Reading an antibody interface with an SH3b domain-containing protein

A protein surface rich in lysine and arginine poses an awkward chemical problem. These side chains are long, flexible and well hydrated, so a binder that covers them must make up for the water it displaces. The target here, an SH3b domain-containing protein from Streptomyces, has such a surface, and the binder is an antibody Fv with a heavy chain (HC) and a light chain (LC). All structures and binding effects described here are computed predictions, and none has been measured.

Target: MQLRAPARMAATAVLALSVTAGLAVTTAPTARAAQMPCKPRVYYKINTSGVNFRTGPSTSYASKGLLYKGDWGKKIATKGSWIKLRLGQKSRTGLAKNTTGWVAKKYAYDCVPLQLD

Starting binder: VH: DVQLQESGPSLVKPSQTLSLTCSVTGDSIKNNEWSWIRKFPGNRLEYMGYVDPSGETDYNPSLKSRISITRDTSKNQYYLDLNSVTTEDTATYYCANFLKFYWGQGTLVTVSA VL: DIVLTQSPATLSVTPGNSVSLSCRASQSVDYDLHWYQQKSHESPRLLIKYASTRASGIPSRFRGRGRGTRFRLSINSVETEDFGMYFCQQSNELPFTFGGGTKLEIK

Computed backbone of the complex, before any changes:
């Protein structure tokens, strides 16, 4: 497993702040460009950080980069315990929207009601 | 307003390479998955393979190493090459997308001596 | 490969009556089952995607249901333009596969 994560850049928790500028009005909550669709039930969210996005459906295939919690995509196909996703937005590590790759299915969760982070 | 149009020869001799072009208008091919499908006489449909936005391909194992799908994003076209054809490869060939469900009009290719 | 078995192979119906077409998968395809209509000399026309969602422009008389291995396409009050071939297709697992089709014809 290759851990060349470019960063664990603490960019952007979403935080709905209504705190006065007593100063730590830090960063406004980060607006994410697109919410993951729920219908039809073919959209999957990565719920574990540091997941390899691979060129094929096993750990022997090269990684294109890492996906992090909150990255999501549309299921294109499955093979065994692997799922191929087409990213629905730019990943947290900069993989472009529509990049495809395989992840182990155990790290990809389908469209369930979410408790927002 | 997205249109897919197949083009290429309608007659190919056995042992030759069947080469087809899909021209796409109304959308850019670089951000989507683009497939080839064929329909044999007798109405059997077969998925042949696709090329994805990363340039990677998936091929139906039934075609083994005979198939190649490529693309040219500057021309907004993608291509099918099927090597070593036999009369069993006679079919109507379609370009298609299975995420947005686009289909071309289809082109009949006959493999005959 | 996932085998999709469609039944019946041919279905004869008088316009105005309703029909139901079956597609059975050899293993679960979850909701990733799509229905197409194909008339002579035309490309396939998407009717239903992901088991139950009608494609844009498809009349409400077409309805899909199912999950896993058993799927049905219902056509309420068949109209004359509905006659032709109907195929199911799965996109759950590579390679994608199609059913053998059901011909809907006038009785």
């Amino acid at each position: 497993m290759q851990l060349r994560a470019p960063a664990r850049m603490a960019a952007t928790a979403v935080l709905a702040l209504s705190v006065t500028a007593g100063l730590a009005v830090t960063t406004a909550p980060t607006a994410r460009a697109a919410q993951m669709p729920c219908k039809p039930r073919v959209y999957y969210k990565i719920n574990t950080s540091g997941v390899n996005f691979r060129t094929g459906p096993s750990t022997s295939y090269a990684s294109k980069g890492l996906l992090y919690k909150g990255d999501w995509g549309k299921k294109i196909a499955t093979k065994g315990s692997w799922i191929k996703l087409r990213l629905g937005q730019k990943s947290r590590t900069g993989l472009a929207k529509n990049t495809t790759g395989w992840v182990a299915k155990k790290y990809a969760y389908d469209c369930v009601p979410l408790q927002l982070d | 307003d997205v249109q897919l149009q197949e083009s290429g020869p309608s007659l190919v001799k056995p042992s030759q390479t069947l080469s087809l072009t899909c021209s796409v208008t109304g959308d850019s091919i670089k951000n989507n998955e683009w497939s080839w499908i064929r329909k044999f006489p007798g109405n059997r449909l077969e998925y042949m393979g696709y090329v994805d936005p990363s340039g990677e391909t998936d091929y139906n194992p039934s075609l083994k190493s005979r198939i190649s799908i490529t693309r040219d994003t500057s021309k907004n076209q993608y291509y099918l090459d099927l090597n070593s054809v036999t009369t069993e490869d006679t079919a109507t060939y379609y370009c298609a997308n299975f995420l947005k469900f686009y289909w071309g009009q289809g082109t009949l290719v006959t493999v005959s001596a | 490969d996932i085998v999709l078995t469609q039944s019946p192979a041919t279905l004869s119906v008088t316009p105005g009556n309703s029909v139901s077409l079956s597609c059975r998968a050899s293993q679960s395809v979850d909701y990733d089952l799509h229905w197409y209509q194909q008339k002579s000399h035309e490309s396939p026309r998407l009717l239903i995607k992901y088991a139950s969602t009608r494609a844009s422009g498809i009349p409400s008389r077409f309805r899909g249901r199912g999950r896993g291995t058993r799927f049905r396409l219902s056509i309420n009050s068949v109209e004359t333009e509905d006659f032709g071939m109907y195929f199911c297709q799965q996109s759950n697992e590579l390679p994608f596969t199609f059913g053998g089709g059901t011909k809907l014809e006038i009785k």

Residues are numbered sequentially along each chain, not by an antibody scheme. Each candidate carries one or more swaps and is compared with the parent, the best design up to that point. The first parent is the starting binder, which has no reliably modelled position on the target.

1. Would you keep or drop a candidate with HC Y50H and LC S91D? Drop it; predicted binding suffers. A smaller, more polar ring enters CDR-H2 and an acid enters CDR-L3. Neither parent nor candidate docks convincingly, so there are no dependable contacts to explain the loss or to single out either swap.

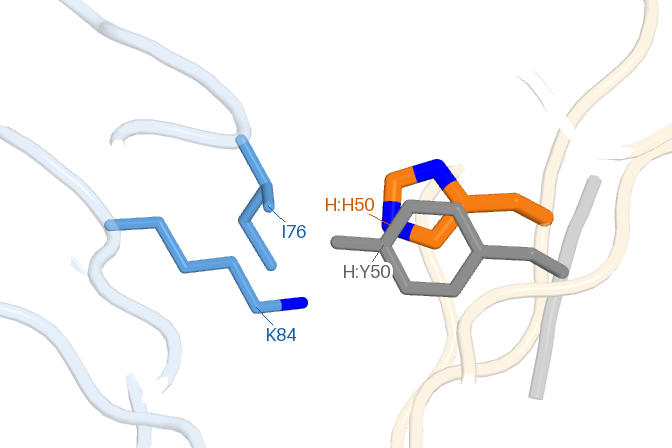
HC Y50H is shown near target I76 and K84, with the old side chain gray, the new one orange and target residues blue, as in the other close-ups. In every panel, a dashed line is a polar contact in that particular model; only those that persist from model to model count as bonds in the text.

2. Is HC N31Q together with LC E93Y a favourable change for binding? No, it is predicted to be unfavourable. The pair lengthens an amide in CDR-H1 and trades an acid for an aromatic ring in CDR-L3. The docking is still uncertain, leaving the cause unknown, and the starting binder remains the parent.

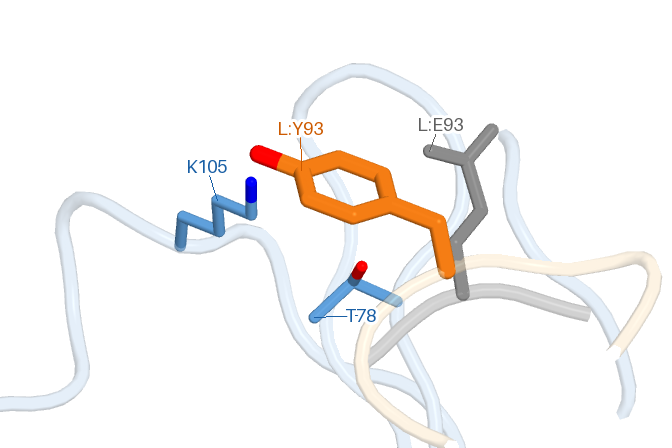
LC E93Y is shown with target T78 and K105.

3. What do LC Y31V and LC N92D do to affinity for the target? They raise it in the prediction, and a credible pose appears where there was none. LC D92, in CDR-L3, forms a salt bridge with target K75, while its backbone hydrogen-bonds to target T78, including a backbone-to-backbone link. LC V31, in CDR-L1, only grazes target R41. Aspartate offers the lysine a charge that asparagine lacks, which is a plausible source of the gain, but removing the bulky tyrosine may also matter. Both swaps pass into the new parent.

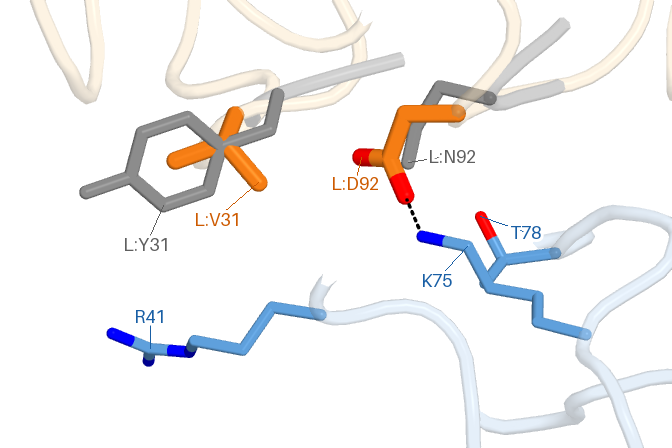
LC N92D and LC Y31V are shown with target R41, K75 and T78.

4. Would HC L99E tighten or loosen the grip on the target? It tightens the predicted grip greatly. Leucine at this CDR-H3 position rests against target K74. Glutamate keeps that packing and adds salt bridges to target K74 and R86. It probably suits the spot because its methylene groups can lie along a lysine's stem while its carboxylate meets the positive tips. This candidate becomes the parent.

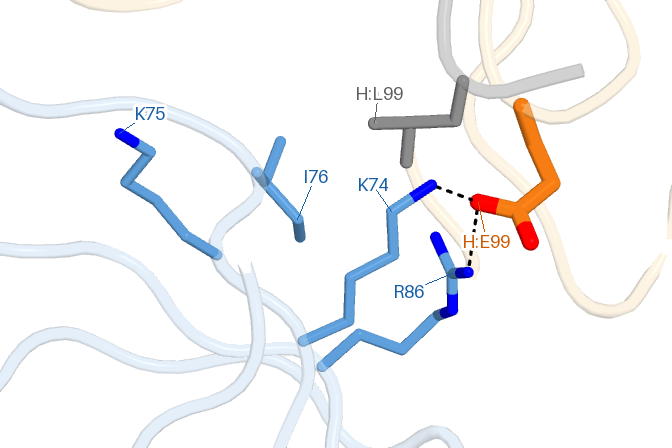
HC L99E is shown with target K74, K75, I76 and R86.

5. How does binding shift, if at all, with LC V31K? Predicted binding shifts sharply downward. The valine brushes target R41, whereas the lysine finds no lasting partner and the binder adopts a different pose. Repulsion between lysine and arginine is a reasonable guess, although the changed pose makes a local explanation uncertain. The parent keeps its valine.

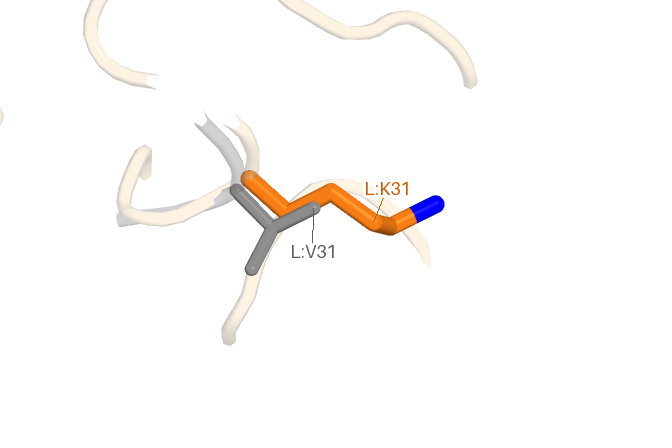
LC V31K is shown with the old binder laid onto the new pose and no target residue near enough to draw.

6. Does HC N31F with HC E99Y reduce binding? Yes, modelled binding falls. HC N31 packs against target N98 and hydrogen-bonds to it, and phenylalanine retains neither contact. HC Y99 lies against target K74 and R86 but cannot form the glutamate's salt bridges. A new hydrogen bond from HC Y50 to target K84 is not enough to compensate. The missing charge is a likely cause, though the two swaps cannot be separated here, and neither is kept.

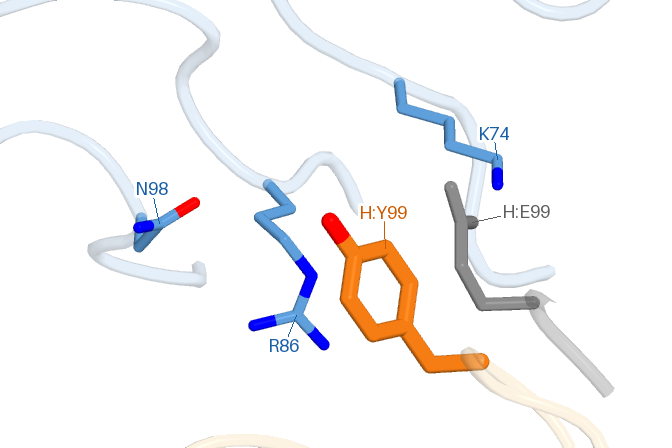
HC E99Y is shown with target K74, R86 and N98.

7. Would you keep or drop HC E56Y? Keep it; predicted binding improves. The CDR-H2 glutamate gives up a salt bridge with target K64, and the tyrosine settles against target G56, P57, Y61 and W102. Nearby, HC Y50 gains a hydrogen bond to target K84, HC D52 packs against that lysine, and HC S54 meets target T55. The HC E33 bridge to target R86 and the LC L94 contact with target K79 disappear. Covering a patch of proline and aromatic rings seems to be worth more than the lost charge pairs, and HC Y56 joins the parent.

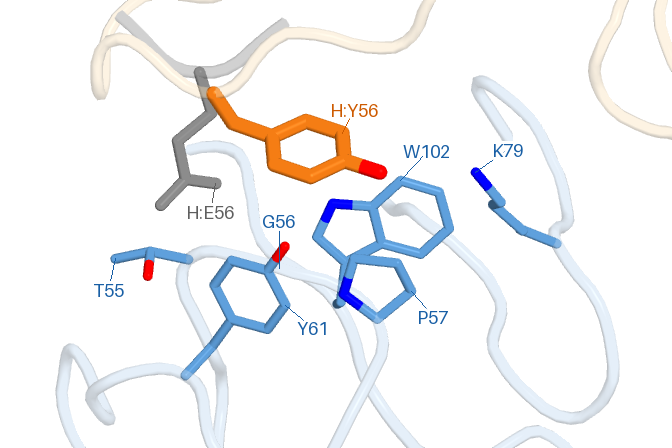
HC E56Y is shown with target T55, G56, P57, Y61, K79 and W102, with the old binder laid onto the new pose.

8. Is HC N31L a favourable change? It is predicted to be about neutral. Leucine loses the asparagine's hydrogen bond to the backbone of target N98, but its own backbone still bonds to target R86. Elsewhere, HC E33 gains packing on target K84 and a bridge to target R86, while HC D52 stops packing on target K84 and HC E99 leaves target I76. These changes may roughly cancel, and the parent stays as it is.

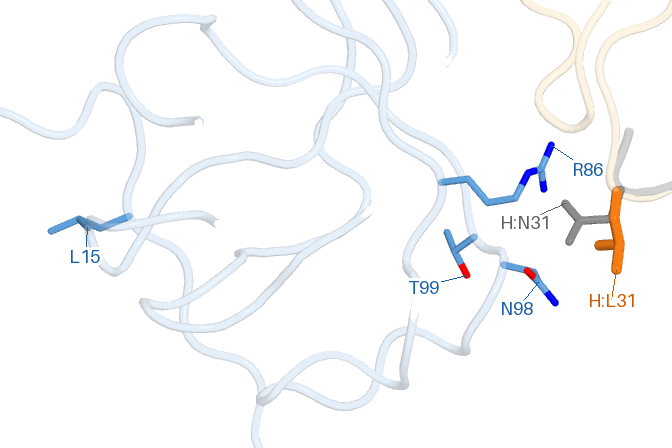
HC N31L is shown with target L15, R86, N98 and T99.

9. What does HC N31D do to affinity? It leaves predicted affinity essentially unchanged. Again the bond to target N98 goes and the backbone bond to target R86 survives, and the new acid forms no salt bridge. Since both leucine and aspartate are tolerated, the asparagine side chain appears to contribute little. With nothing gained, the swap is not adopted.

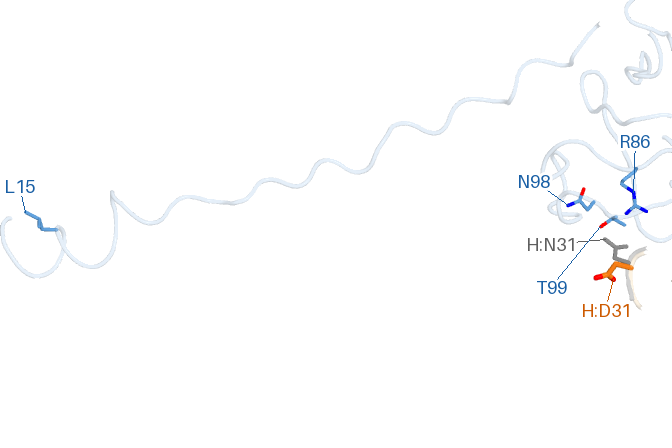
HC N31D is shown with target L15, R86, N98 and T99.

10. Would HC E33D tighten or loosen the grip? Neither, according to the prediction. The shorter CDR-H1 acid keeps the salt bridge with target K84 but no longer rests on target I76. The same lysine loses its hydrogen bond from HC Y50 and its packing with HC D52. This suggests that charge matters more than reach at HC position 33. The parent retains glutamate.

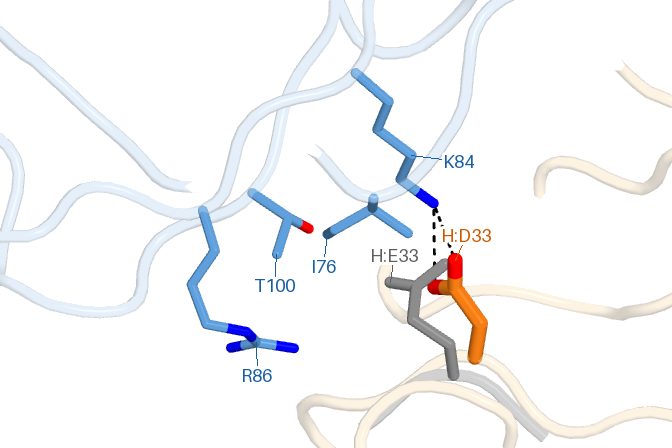
HC E33D is shown with target I76, K84, R86 and T100.

11. How does binding shift with HC Y59E and LC Y50R? It shifts downward in the model. HC position 59 makes no persistent target contact with either residue. LC Y50, in CDR-L2, packs against target P40 and V42 and hydrogen-bonds to target K74. Arginine gives all this up and puts a positive charge beside that lysine. Other contacts rearrange, with HC E33 gaining a bridge to target R86 and HC E99 leaving target I76. The arginine is the likelier cause, although it is not tested alone, and both swaps are discarded.

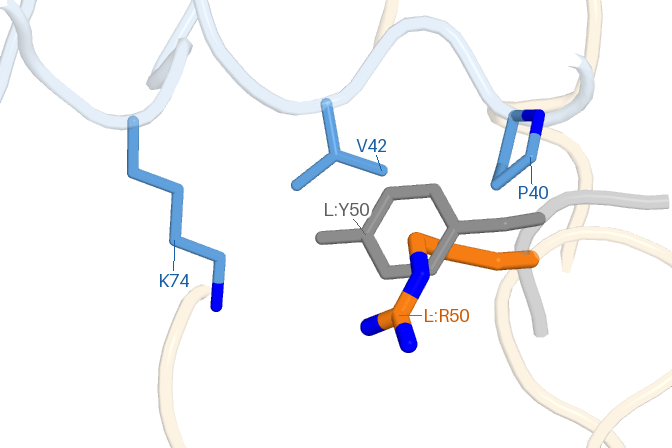
LC Y50R is shown with target P40, V42 and K74.

12. Does HC N32D with LC D30N reduce binding? No, predicted binding holds about level. HC position 32 goes from a glancing contact with target R86 to a salt bridge, and HC E33 also bridges to that arginine. LC N30 removes a negative charge that sits near target D110 and lightly touches target Y44 and K75. HC D52 loses its packing on target K84. The charge changes look helpful, so the contacts do not readily explain the lack of gain. The parent is unchanged.

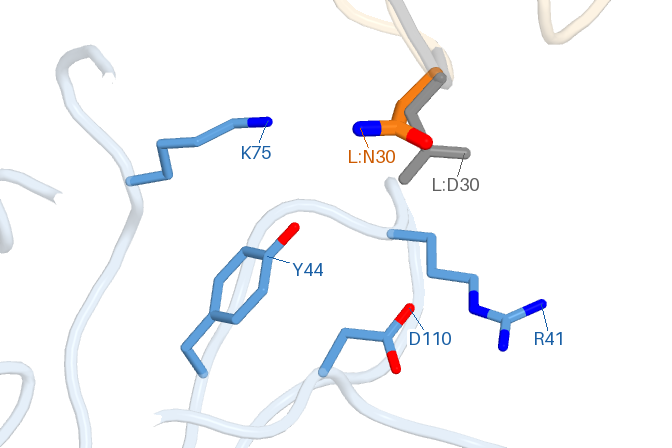
LC D30N is shown with target R41, Y44, K75 and D110.

13. Would you keep or drop LC F96L? Drop it; predicted binding suffers badly. The CDR-L3 phenylalanine packs against target A77, and leucine makes no stable contact with the target. The HC Y50 hydrogen bond to target K84 also goes, though HC E33 gains packing there. Alanine offers only a methyl group, so a large ring may be needed to reach it. The ring may also brace the neighbouring binder loops, which would help account for so large a loss.

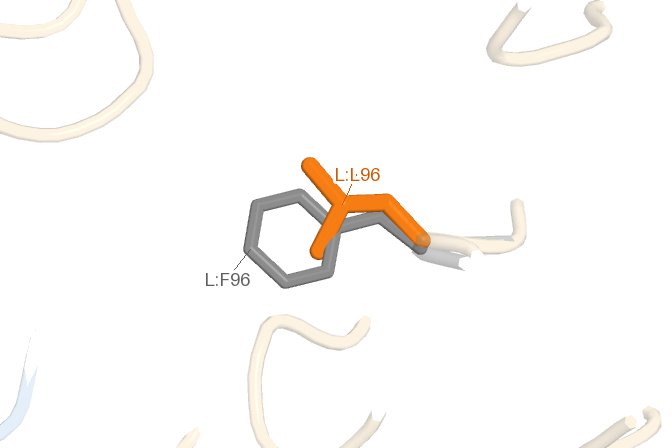
LC F96L is shown with the old binder laid onto the new pose and no target residue within drawing range.

14. Is HC D52M with HC G55D a favourable change? No, it is predicted to be strongly unfavourable. In the parent, HC D52 packs against target K84 and forms a salt bridge with it, while HC G55 has no regular partner. The candidate cannot be placed on the target with confidence. Methionine's inability to pair with the lysine is a plausible reason, but an acid in place of glycine could also disturb CDR-H2. Neither swap goes forward.

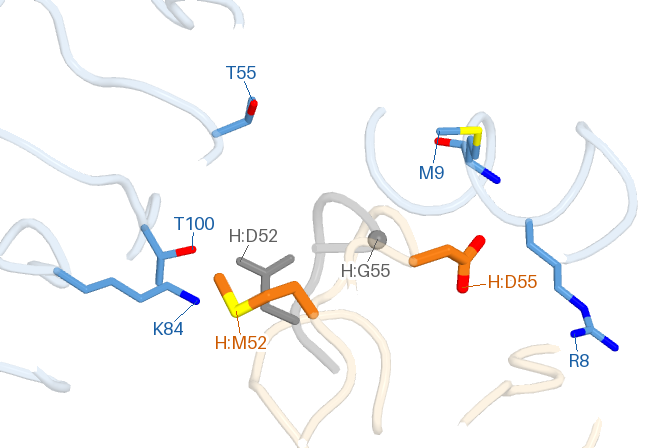
HC D52M and HC G55D are shown with target R8, M9, T55, K84 and T100, with the candidate laid onto the parent's pose.

15. What does HC G55L do to affinity? Predicted affinity stays about the same. Neither glycine nor leucine holds a contact with the target, and the swap is not kept. The loop apparently does not require glycine here. That points suspicion toward HC D52M in the previous candidate, without clearing aspartate at HC position 55.

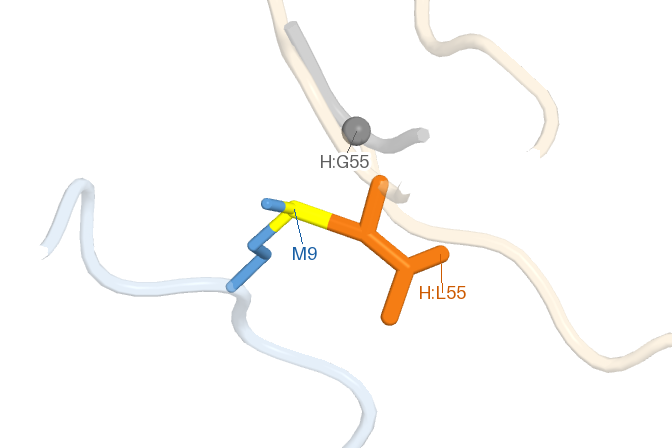
HC G55L is shown with target M9.

16. Would LC E93P tighten or loosen the grip? Probably neither, as modelled. The glutamate hydrogen-bonds to target T78 and the backbone of target G80, whereas proline only skims target T78. Next door, LC D92 exchanges its backbone bonds to target T78 for a side-chain hydrogen bond and packing against target K75 and T78. LC L94 loses touch with target W102. CDR-L3 seems able to hold this strand in more than one way, and the parent stands.

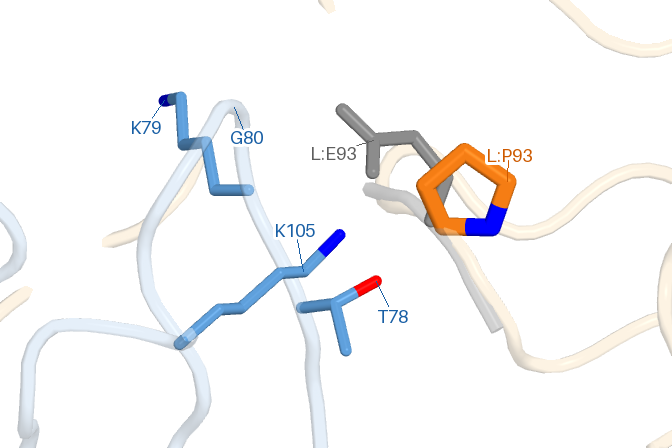
LC E93P is shown with target T78, K79, G80 and K105.

17. How does binding shift with HC E33M and HC D52S? Predicted binding drops steeply, and no trustworthy pose remains. In the parent, both acids form salt bridges with target K84, and HC E33 also packs against target I76. Methionine and serine remove both charges. Their separate effects are unknown, but the result fits the idea that target K84 needs acidic partners, since both candidates lacking HC D52 lose their pose. The swaps are rejected.

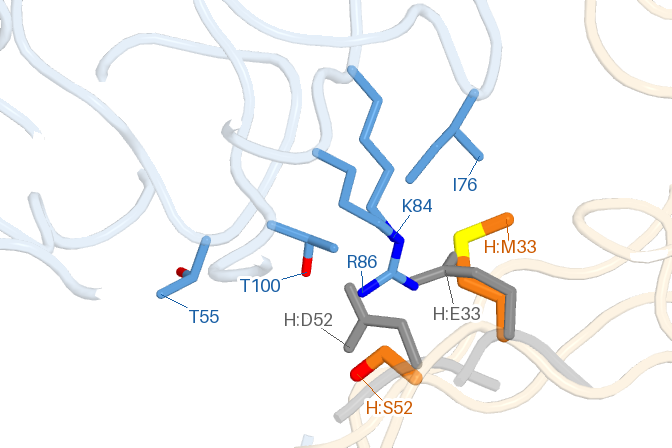
HC E33M and HC D52S are shown with target T55, I76, K84, R86 and T100, with the candidate laid onto the parent's pose.

The best design overall is candidate 7, which carries LC Y31V, LC N92D, HC L99E and HC E56Y. Its interface is modelled with confidence, and it is predicted to bind far better than the starting binder.

Final binder: VH: DVQLQESGPSLVKPSQTLSLTCSVTGDSIKNNEWSWIRKFPGNRLEYMGYVDPSGYTDYNPSLKSRISITRDTSKNQYYLDLNSVTTEDTATYYCANFEKFYWGQGTLVTVSA VL: DIVLTQSPATLSVTPGNSVSLSCRASQSVDVDLHWYQQKSHESPRLLIKYASTRASGIPSRFRGRGRGTRFRLSINSVETEDFGMYFCQQSDELPFTFGGGTKLEIK

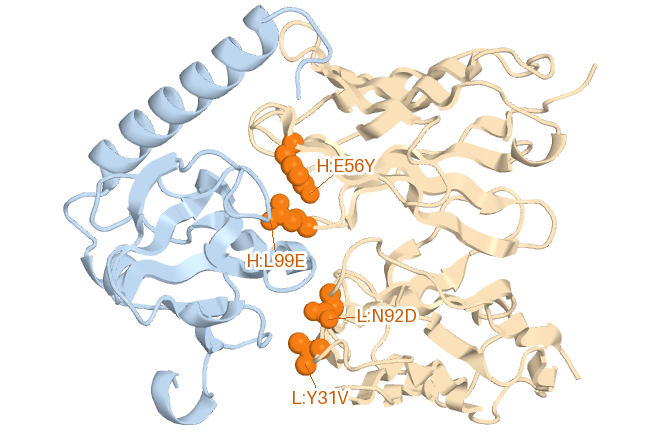
The whole final complex is shown with the target pale blue, the binder pale orange and the side chains that differ from the start as orange spheres.

The predictions favour acids placed directly opposite the target's basic residues. In the final model, HC E99 pairs with target R86, HC E33 and HC D52 with target K84, and LC D92 and LC D32 with target K75. HC D58 pairs with target K79, though that position is never varied. HC E99 has the clearest support from a single swap, and either acid serves at HC position 33. Simply adding negative charge is no guarantee of improvement.

Where the target offers nonpolar surface, the predictions favour aromatic rings: HC Y56 against target P57, Y61 and W102, LC F96 against target A77, and LC Y50 against target P40 and V42. A small, uncharged valine fits at LC position 31. Leucine or aspartate at HC position 31, leucine at HC position 55 and proline at LC position 93 make little difference. The changes to avoid, on these predictions, are positive charge facing target R41 or K74, shrinking LC F96 to leucine, and stripping the acids from around target K84 and R86.